Biochemist: The target is a DUF6686 family protein from Fulvivirga: MNCNIETLIVTKNGAITQCRDCQRIGFTFKNLLIGFDPDQFVGFGRFLSRINFEKHCIRHSAKPPYLIINTCHHDIQFALFREEFEEFRDMAQQAKLMLEVLGILGPC

The starting antibody Fv, numbered sequentially along its heavy (H:) and light (L:) chains, is: VH: QVQLVESGGGLVKPGGSLRLSCAASGFTISSNVMNWVRQAPGKGLEWVGRIYTKGRKYTTDHAAPVKGRFAISRDDSENTLYLQMNSLKTEDTAVYYCTTALRGYDGDKPTVVAVWGQGTMVTVSS VL: DIQMTQSPSSLSASVGDRVTITCRAGQSIEKLLNWYQQKPGKAPKLLIYAASILQSGVPSRFSGSGSGTDFTLTISSLQREDFATYYCQQFSGLPSFGGGTKVEIK

In silico complex, binder last:
Amino acid sequence: MNCNIETLIVTKNGAITQCRDCQRIGFTFKNLLIGFDPDQFVGFGRFLSRINFEKHCIRHSAKPPYLIINTCHHDIQFALFREEFEEFRDMAQQAKLMLEVLGILGPC
Amino acid sequence: QVQLVESGGGLVKPGGSLRLSCAASGFTISSNVMNWVRQAPGKGLEWVGRIYTKGRKYTTDHAAPVKGRFAISRDDSENTLYLQMNSLKTEDTAVYYCTTALRGYDGDKPTVVAVWGQGTMVTVSS
Amino acid sequence: DIQMTQSPSSLSASVGDRVTITCRAGQSIEKLLNWYQQKPGKAPKLLIYAASILQSGVPSRFSGSGSGTDFTLTISSLQREDFATYYCQQFSGLPSFGGGTKVEIK
Repeated sequence: MNCNIETLIVTKNGAITQCRDCQRIGFTFKNLLIGFDPDQFVGFGRFLSRINFEKHCIRHSAKPPYLIINTCHHDIQFALFREEFEEFRDMAQQAKLMLEVLGILGPC
Repeated sequence: QVQLVESGGGLVKPGGSLRLSCAASGFTISSNVMNWVRQAPGKGLEWVGRIYTKGRKYTTDHAAPVKGRFAISRDDSENTLYLQMNSLKTEDTAVYYCTTALRGYDGDKPTVVAVWGQGTMVTVSS
Repeated sequence: DIQMTQSPSSLSASVGDRVTITCRAGQSIEKLLNWYQQKPGKAPKLLIYAASILQSGVPSRFSGSGSGTDFTLTISSLQREDFATYYCQQFSGLPSFGGGTKVEIK
């Protein structure tokens, strides 16, 4: 099976892609790539949209505030400064919107 | 040079049946959700139904006025979409379009490209 | 089914005019709305998808705005080739179109 990768969005620090053949979504941010099935991706995007950076960030005297985002692997997390989180969240929302315009997400 | 071409329209009596075809060229329909849209003479656009990809098990949705009377199918190996219309009524008289949204690019920027056929006329009249 | 109310049903305008067309959804559809242009005897042409994103090749005089229930298509300076019928379409639920707006030369 050849995986024809198509890009849904590209930003300064990453990209979100989808394989035309298997429908898997790749979310690359900086040096990390996470794979999703479409329904998992939608759930992840919804989770991101509910986050209040000011309420949930970690404040440390030696660094700017940062937000921890869990991945599907409990030992691997993103640590994102405000601007990075905003880019990360917005990427997910724009990719979701593209998938909806294309009609791919389907019922449920 | 992507293209959709509808065929199979014509004159049919109320209660009759007709099958429309939509042939795609320049792209494969296998990874695309396909839609039927109709337009009665002098009237607005009306969505008729859609069929999803193999990955969504070819599920279909239909507009209420046609549910139970129309059936959408596809043959990905023939790159063709179908609309089976049964129990036709005079209010089904319209130009029928097939349409889909494709992924496109403007430079490196991803975009959406809509593809519409030219339409095929279905006239339901005694 | 999500009802789409499009207004006005028709309008007359001159080249250079600013034209505004509105659609109202019966419930929130977020940004899940497209705008189409249709000329007589032709298939619809996508202008704007996801409420505000211009399709490639569409002139910048076209813009879309709105989220939730109220949406607007604006043509900032109407050109001779813009005389057509315009439709909104929601795709939050089963797709449905607005009733259309015919833009005619004055």

Structural biologist: Every structure and binding outcome here comes from computation, not experiment.

Biochemist: What does H:R56K in CDR-H2 do?

Structural biologist: Predicted binding is about the same. Arginine rests against target G106, whereas lysine hydrogen-bonds to the backbone of neighboring L105. Either long, positive side chain seems to suit this loop, and the starting design remains the reference.

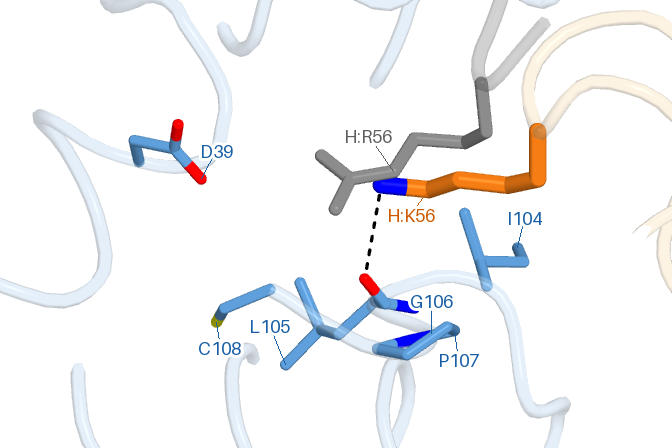
H:R56K near target L105 and G106, with the old side chain gray, the new one orange and target residues blue. In every panel, a dashed line is a polar contact in that particular model; the text follows the consensus of the predictions, so the two can differ.

Biochemist: And H:Y52F in CDR-H2 with H:Y105I in CDR-H3?

Structural biologist: The predicted effect is neutral, so neither is kept. Phenylalanine preserves the ring's contact with target G106 and P107. Isoleucine loses tyrosine's hydrogen bond to the target T7 backbone, at no evident net cost.

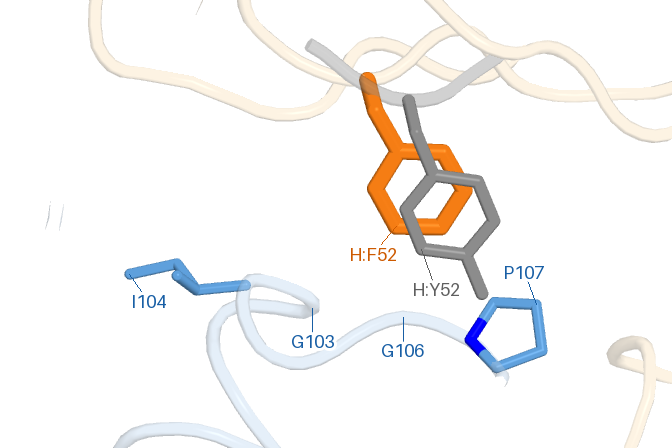
H:Y52F beside target G106 and P107.

Biochemist: What about H:R103P in CDR-H3?

Structural biologist: That is a predicted gain, and it becomes the reference. Arginine forms a salt bridge with target E6 and touches L8; proline instead nestles against E6 and R20. Two hydrogen bonds appear, from H:N32 to target R20 and from H:Y105 to target E6. The compact, rigid proline may settle the loop and give these partners room.

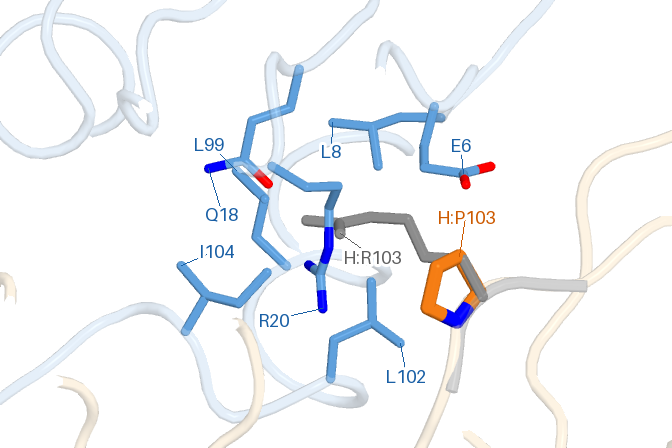
H:R103P among target E6, L8 and R20.

Biochemist: How does H:Y105F fare?

Structural biologist: Predicted binding is weaker, so tyrosine stays. The ring still touches target T7, but the hydrogen bonds to E6 and the T7 backbone vanish, and H:P103 loses contact with target R20. Only a hydroxyl is removed, which suggests that it matters in this reference.

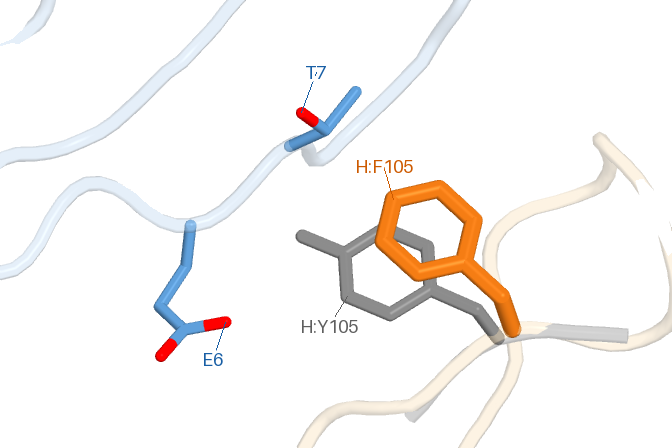
H:Y105F next to target E6 and T7.

Biochemist: Suppose H:V33L in CDR-H1 is combined with H:Y105H?

Structural biologist: Predicted binding hardly moves, and the reference stands. Leucine lies against target G103, which valine only grazes. Histidine gives up tyrosine's hydrogen bonds and merely brushes target E6 and T7. The changes may offset each other, but this mutant cannot separate them.

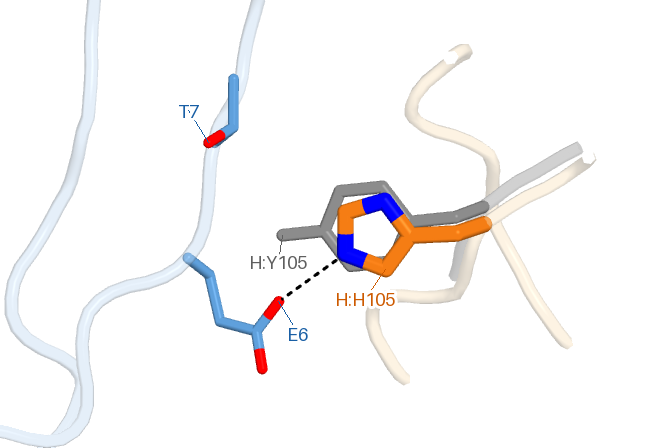
H:Y105H with target E6 and T7.

Biochemist: And H:Y105H with L:F91K in CDR-L3?

Structural biologist: This mutant is a poorer predicted binder and is dropped. Histidine again lacks the hydrogen bonds. Lysine bonds to the target V101 backbone but forfeits phenylalanine's packing against E100 and V101. That helix may prefer a broad nonpolar ring, though either mutation could be responsible.

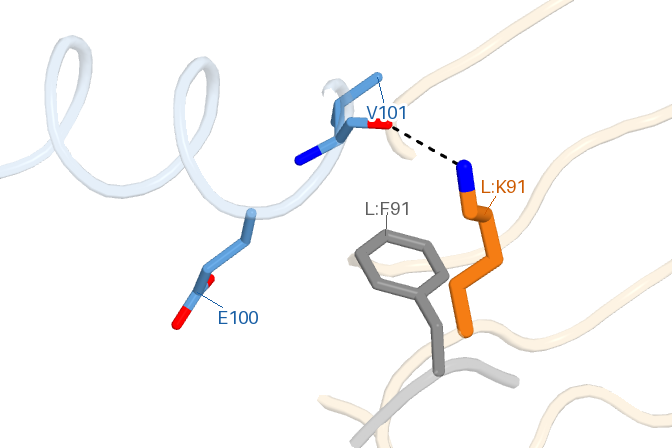
L:F91K beside target E100 and V101.

Biochemist: What happens with H:L102V in CDR-H3?

Structural biologist: There is no appreciable predicted change, so leucine stays. Both side chains only skim the target's own L102, leaving little to gain or lose. H:R56 picks up contact with target G106, without evident benefit.

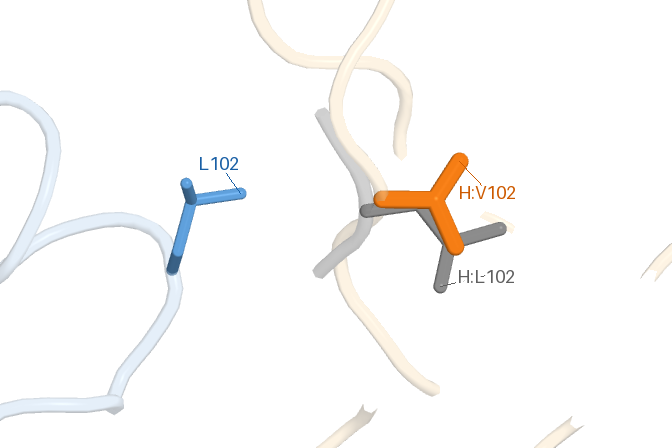
H:L102V near target L102.

Biochemist: What about H:P110W, further along that loop?

Structural biologist: It is predicted to diminish binding and is discarded. Proline fits against target T7 and L8, while tryptophan reaches L8, M98 and L102. Meanwhile H:V112 loses target M98 and L102, and H:Y105 loses its packing against target T7. The bulky ring probably displaces useful neighbors.

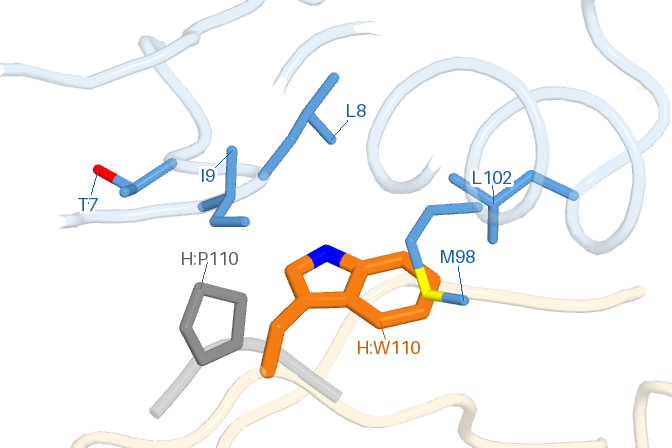
H:P110W among target T7, L8, M98 and L102.

Biochemist: Does L:K31R in CDR-L1 change anything?

Structural biologist: Predicted binding stays level, as does the reference. Lysine has only a glancing contact with target L97, and arginine makes no lasting one. This looks like the interface's rim.

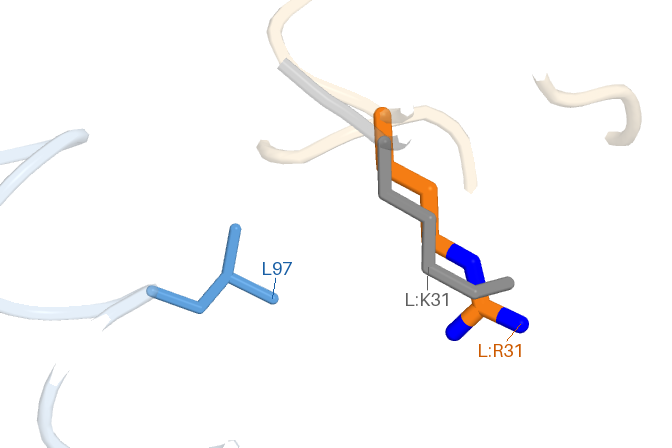
L:K31R near target L97.

Biochemist: And H:A101K in CDR-H3?

Structural biologist: Predicted binding is stronger, making this the new reference. Alanine touches target L102, whereas lysine lies against V101. No salt bridge appears, so its long hydrocarbon stem may be covering the nonpolar helix surface, although the contacts don't fully explain the gain.

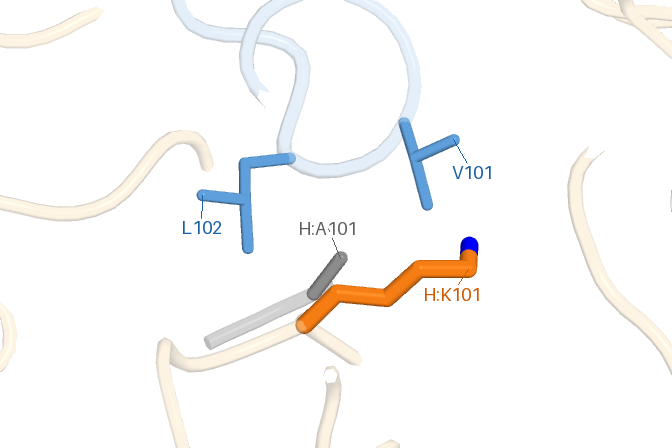
H:A101K beside target V101 and L102.

Biochemist: How about H:Y52F with H:L102R?

Structural biologist: The pair makes little predicted difference and is not kept. Tyrosine in this reference contacts target G106, and phenylalanine covers both G106 and P107, again suggesting that the hydroxyl is dispensable. Arginine, like leucine, scarcely reaches target L102.

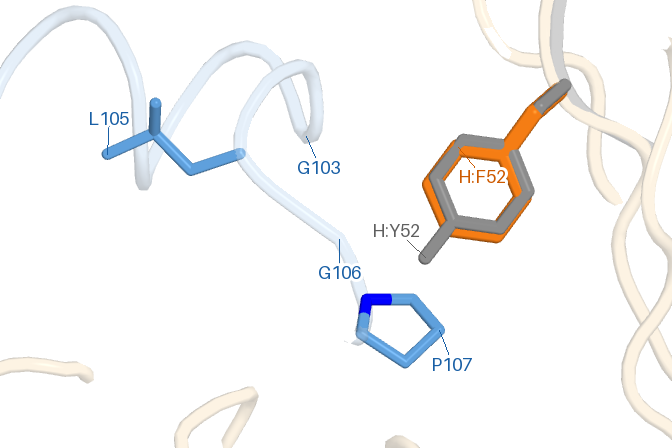
H:Y52F alongside target G106 and P107.

Biochemist: What comes of H:V33Q together with H:G55A in CDR-H2?

Structural biologist: The predicted effect is positive, and both enter the reference. Glutamine keeps valine's contact with target G103 and adds a hydrogen bond to its backbone, a natural partner for an amide. Alanine's methyl meets target Q23, where glycine makes no steady contact, and H:R56 gains packing against target G106. Either mutation, or both, could supply the improvement.

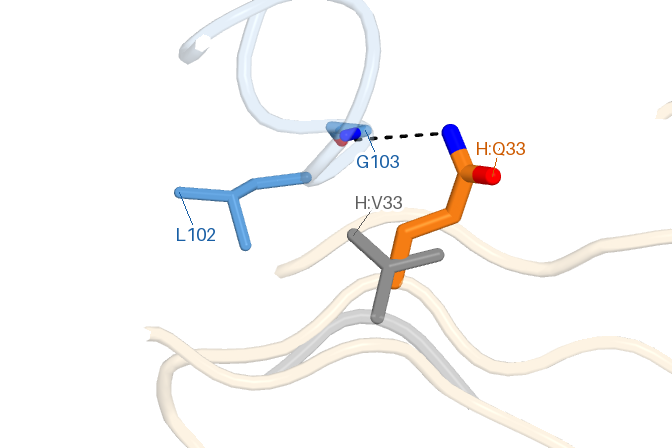
H:V33Q beside target L102 and G103.

Biochemist: And H:L102S with H:Y105L?

Structural biologist: That is a predicted loss, so both are set aside. Serine is as marginal against target L102 as the original leucine. At H:105, leucine loses both hydrogen bonds and the packing against target T7. Given H:Y105F, I suspect this second mutation, though it isn't isolated.

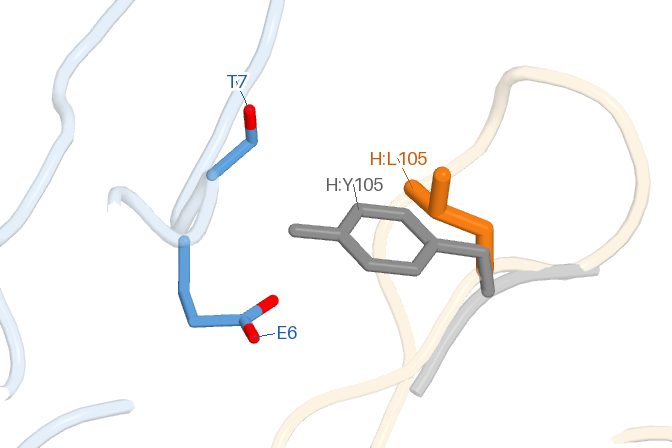
H:Y105L near target E6 and T7.

Biochemist: What if H:P103R restores the original arginine?

Structural biologist: Predicted binding is weaker, and proline stays. The salt bridge with target E6 returns, but proline's contact with R20 goes. So do the hydrogen bonds from H:S31 to the target R20 backbone, H:N32 to R20, and H:Y105 to target E6. That network appears to be worth more than the charge pair.

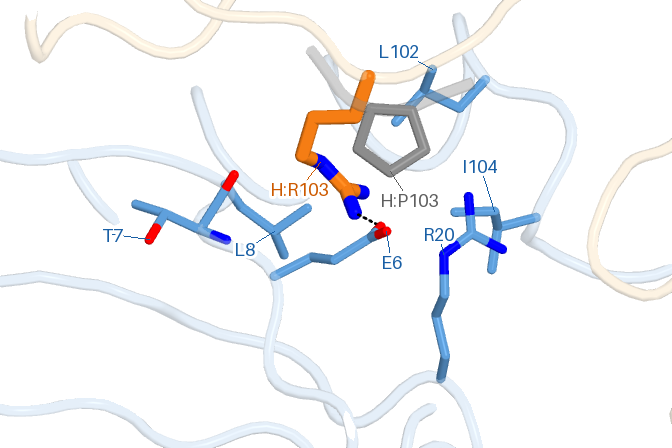
H:P103R among target E6, R20 and L102.

Biochemist: How do H:R56F and H:P110F do together?

Structural biologist: They make a poorer predicted binder and are not carried forward. At H:56, phenylalanine adds contact with target Q23 and P107 but sacrifices the salt bridge that arginine now forms with D39. At H:110, the ring leaves target T7 and I9 for M98 and L102, and H:V112 loses M98, echoing the tryptophan mutant. New contacts from H:T59 to target P107 and L:Y49 to target M98 don't compensate. Either mutation could be at fault.

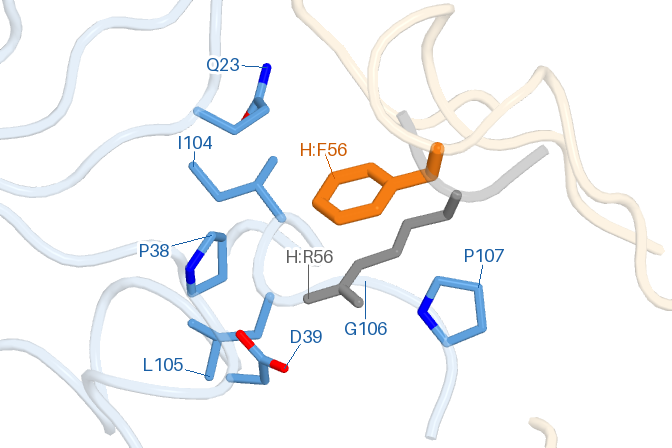
H:R56F among target Q23, D39, G106 and P107.

Biochemist: And H:L102F with L:L32I in CDR-L1?

Structural biologist: Predicted binding is essentially unchanged, so the reference holds. Phenylalanine only brushes target R20 and L102, and isoleucine keeps leucine's contact with target E100. L:E30 gains a salt bridge with target K96 and L:K31 settles against target L97, but the contacts don't explain why neither helps overall.

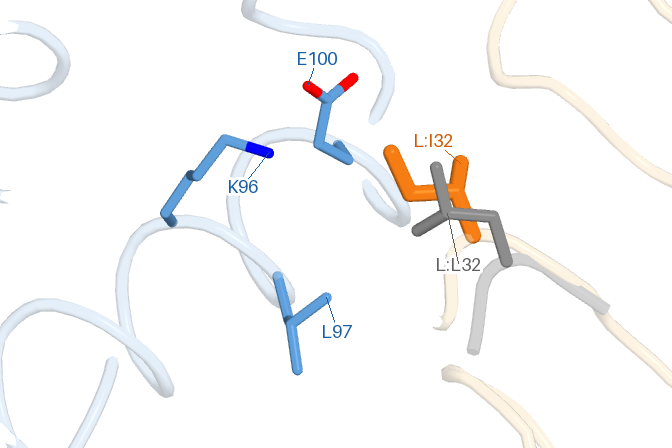
L:L32I near target K96, L97 and E100.

Biochemist: Which design is best overall?

Structural biologist: The one carrying H:V33Q, H:G55A, H:A101K and H:R103P. It is a far better predicted binder than the start, with a confidently modelled interface: VH: QVQLVESGGGLVKPGGSLRLSCAASGFTISSNQMNWVRQAPGKGLEWVGRIYTKARKYTTDHAAPVKGRFAISRDDSENTLYLQMNSLKTEDTAVYYCTTKLPGYDGDKPTVVAVWGQGTMVTVSS VL: DIQMTQSPSSLSASVGDRVTITCRAGQSIEKLLNWYQQKPGKAPKLLIYAASILQSGVPSRFSGSGSGTDFTLTISSLQREDFATYYCQQFSGLPSFGGGTKVEIK

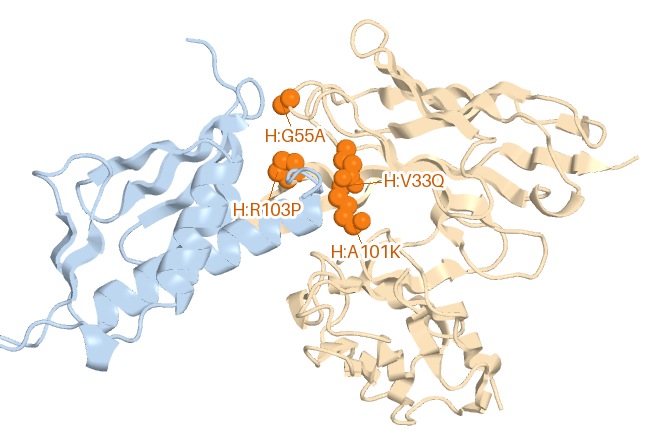
The whole final complex, with the target pale blue, the binder pale orange and side chains that differ from the start as orange spheres.

Biochemist: So what does this target want from a binder?

Structural biologist: Around target E6 through I9 and R20, the predictions favor compact prolines at H:103 and H:110, with hydrogen bonds from H:S31, H:N32 and the H:Y105 hydroxyl. The target helix from L97 to L102 takes mostly nonpolar cover from H:V112, L:L32, L:Y49, L:A50, L:F91 and probably the stem of H:K101.

The target loop from G103 to P107 suits an aromatic ring at H:52 and a long positive side chain at H:56, where arginine also reaches D39. Glutamine at H:33 and alanine at H:55 are favored as a pair, while H:102 and L:31 look tolerant.

The predictions argue against bulky aromatics at H:110, arginine at H:103, and losing the H:Y105 hydroxyl once it bonds to target E6. An added contact is of doubtful value when it costs the neighboring residues theirs.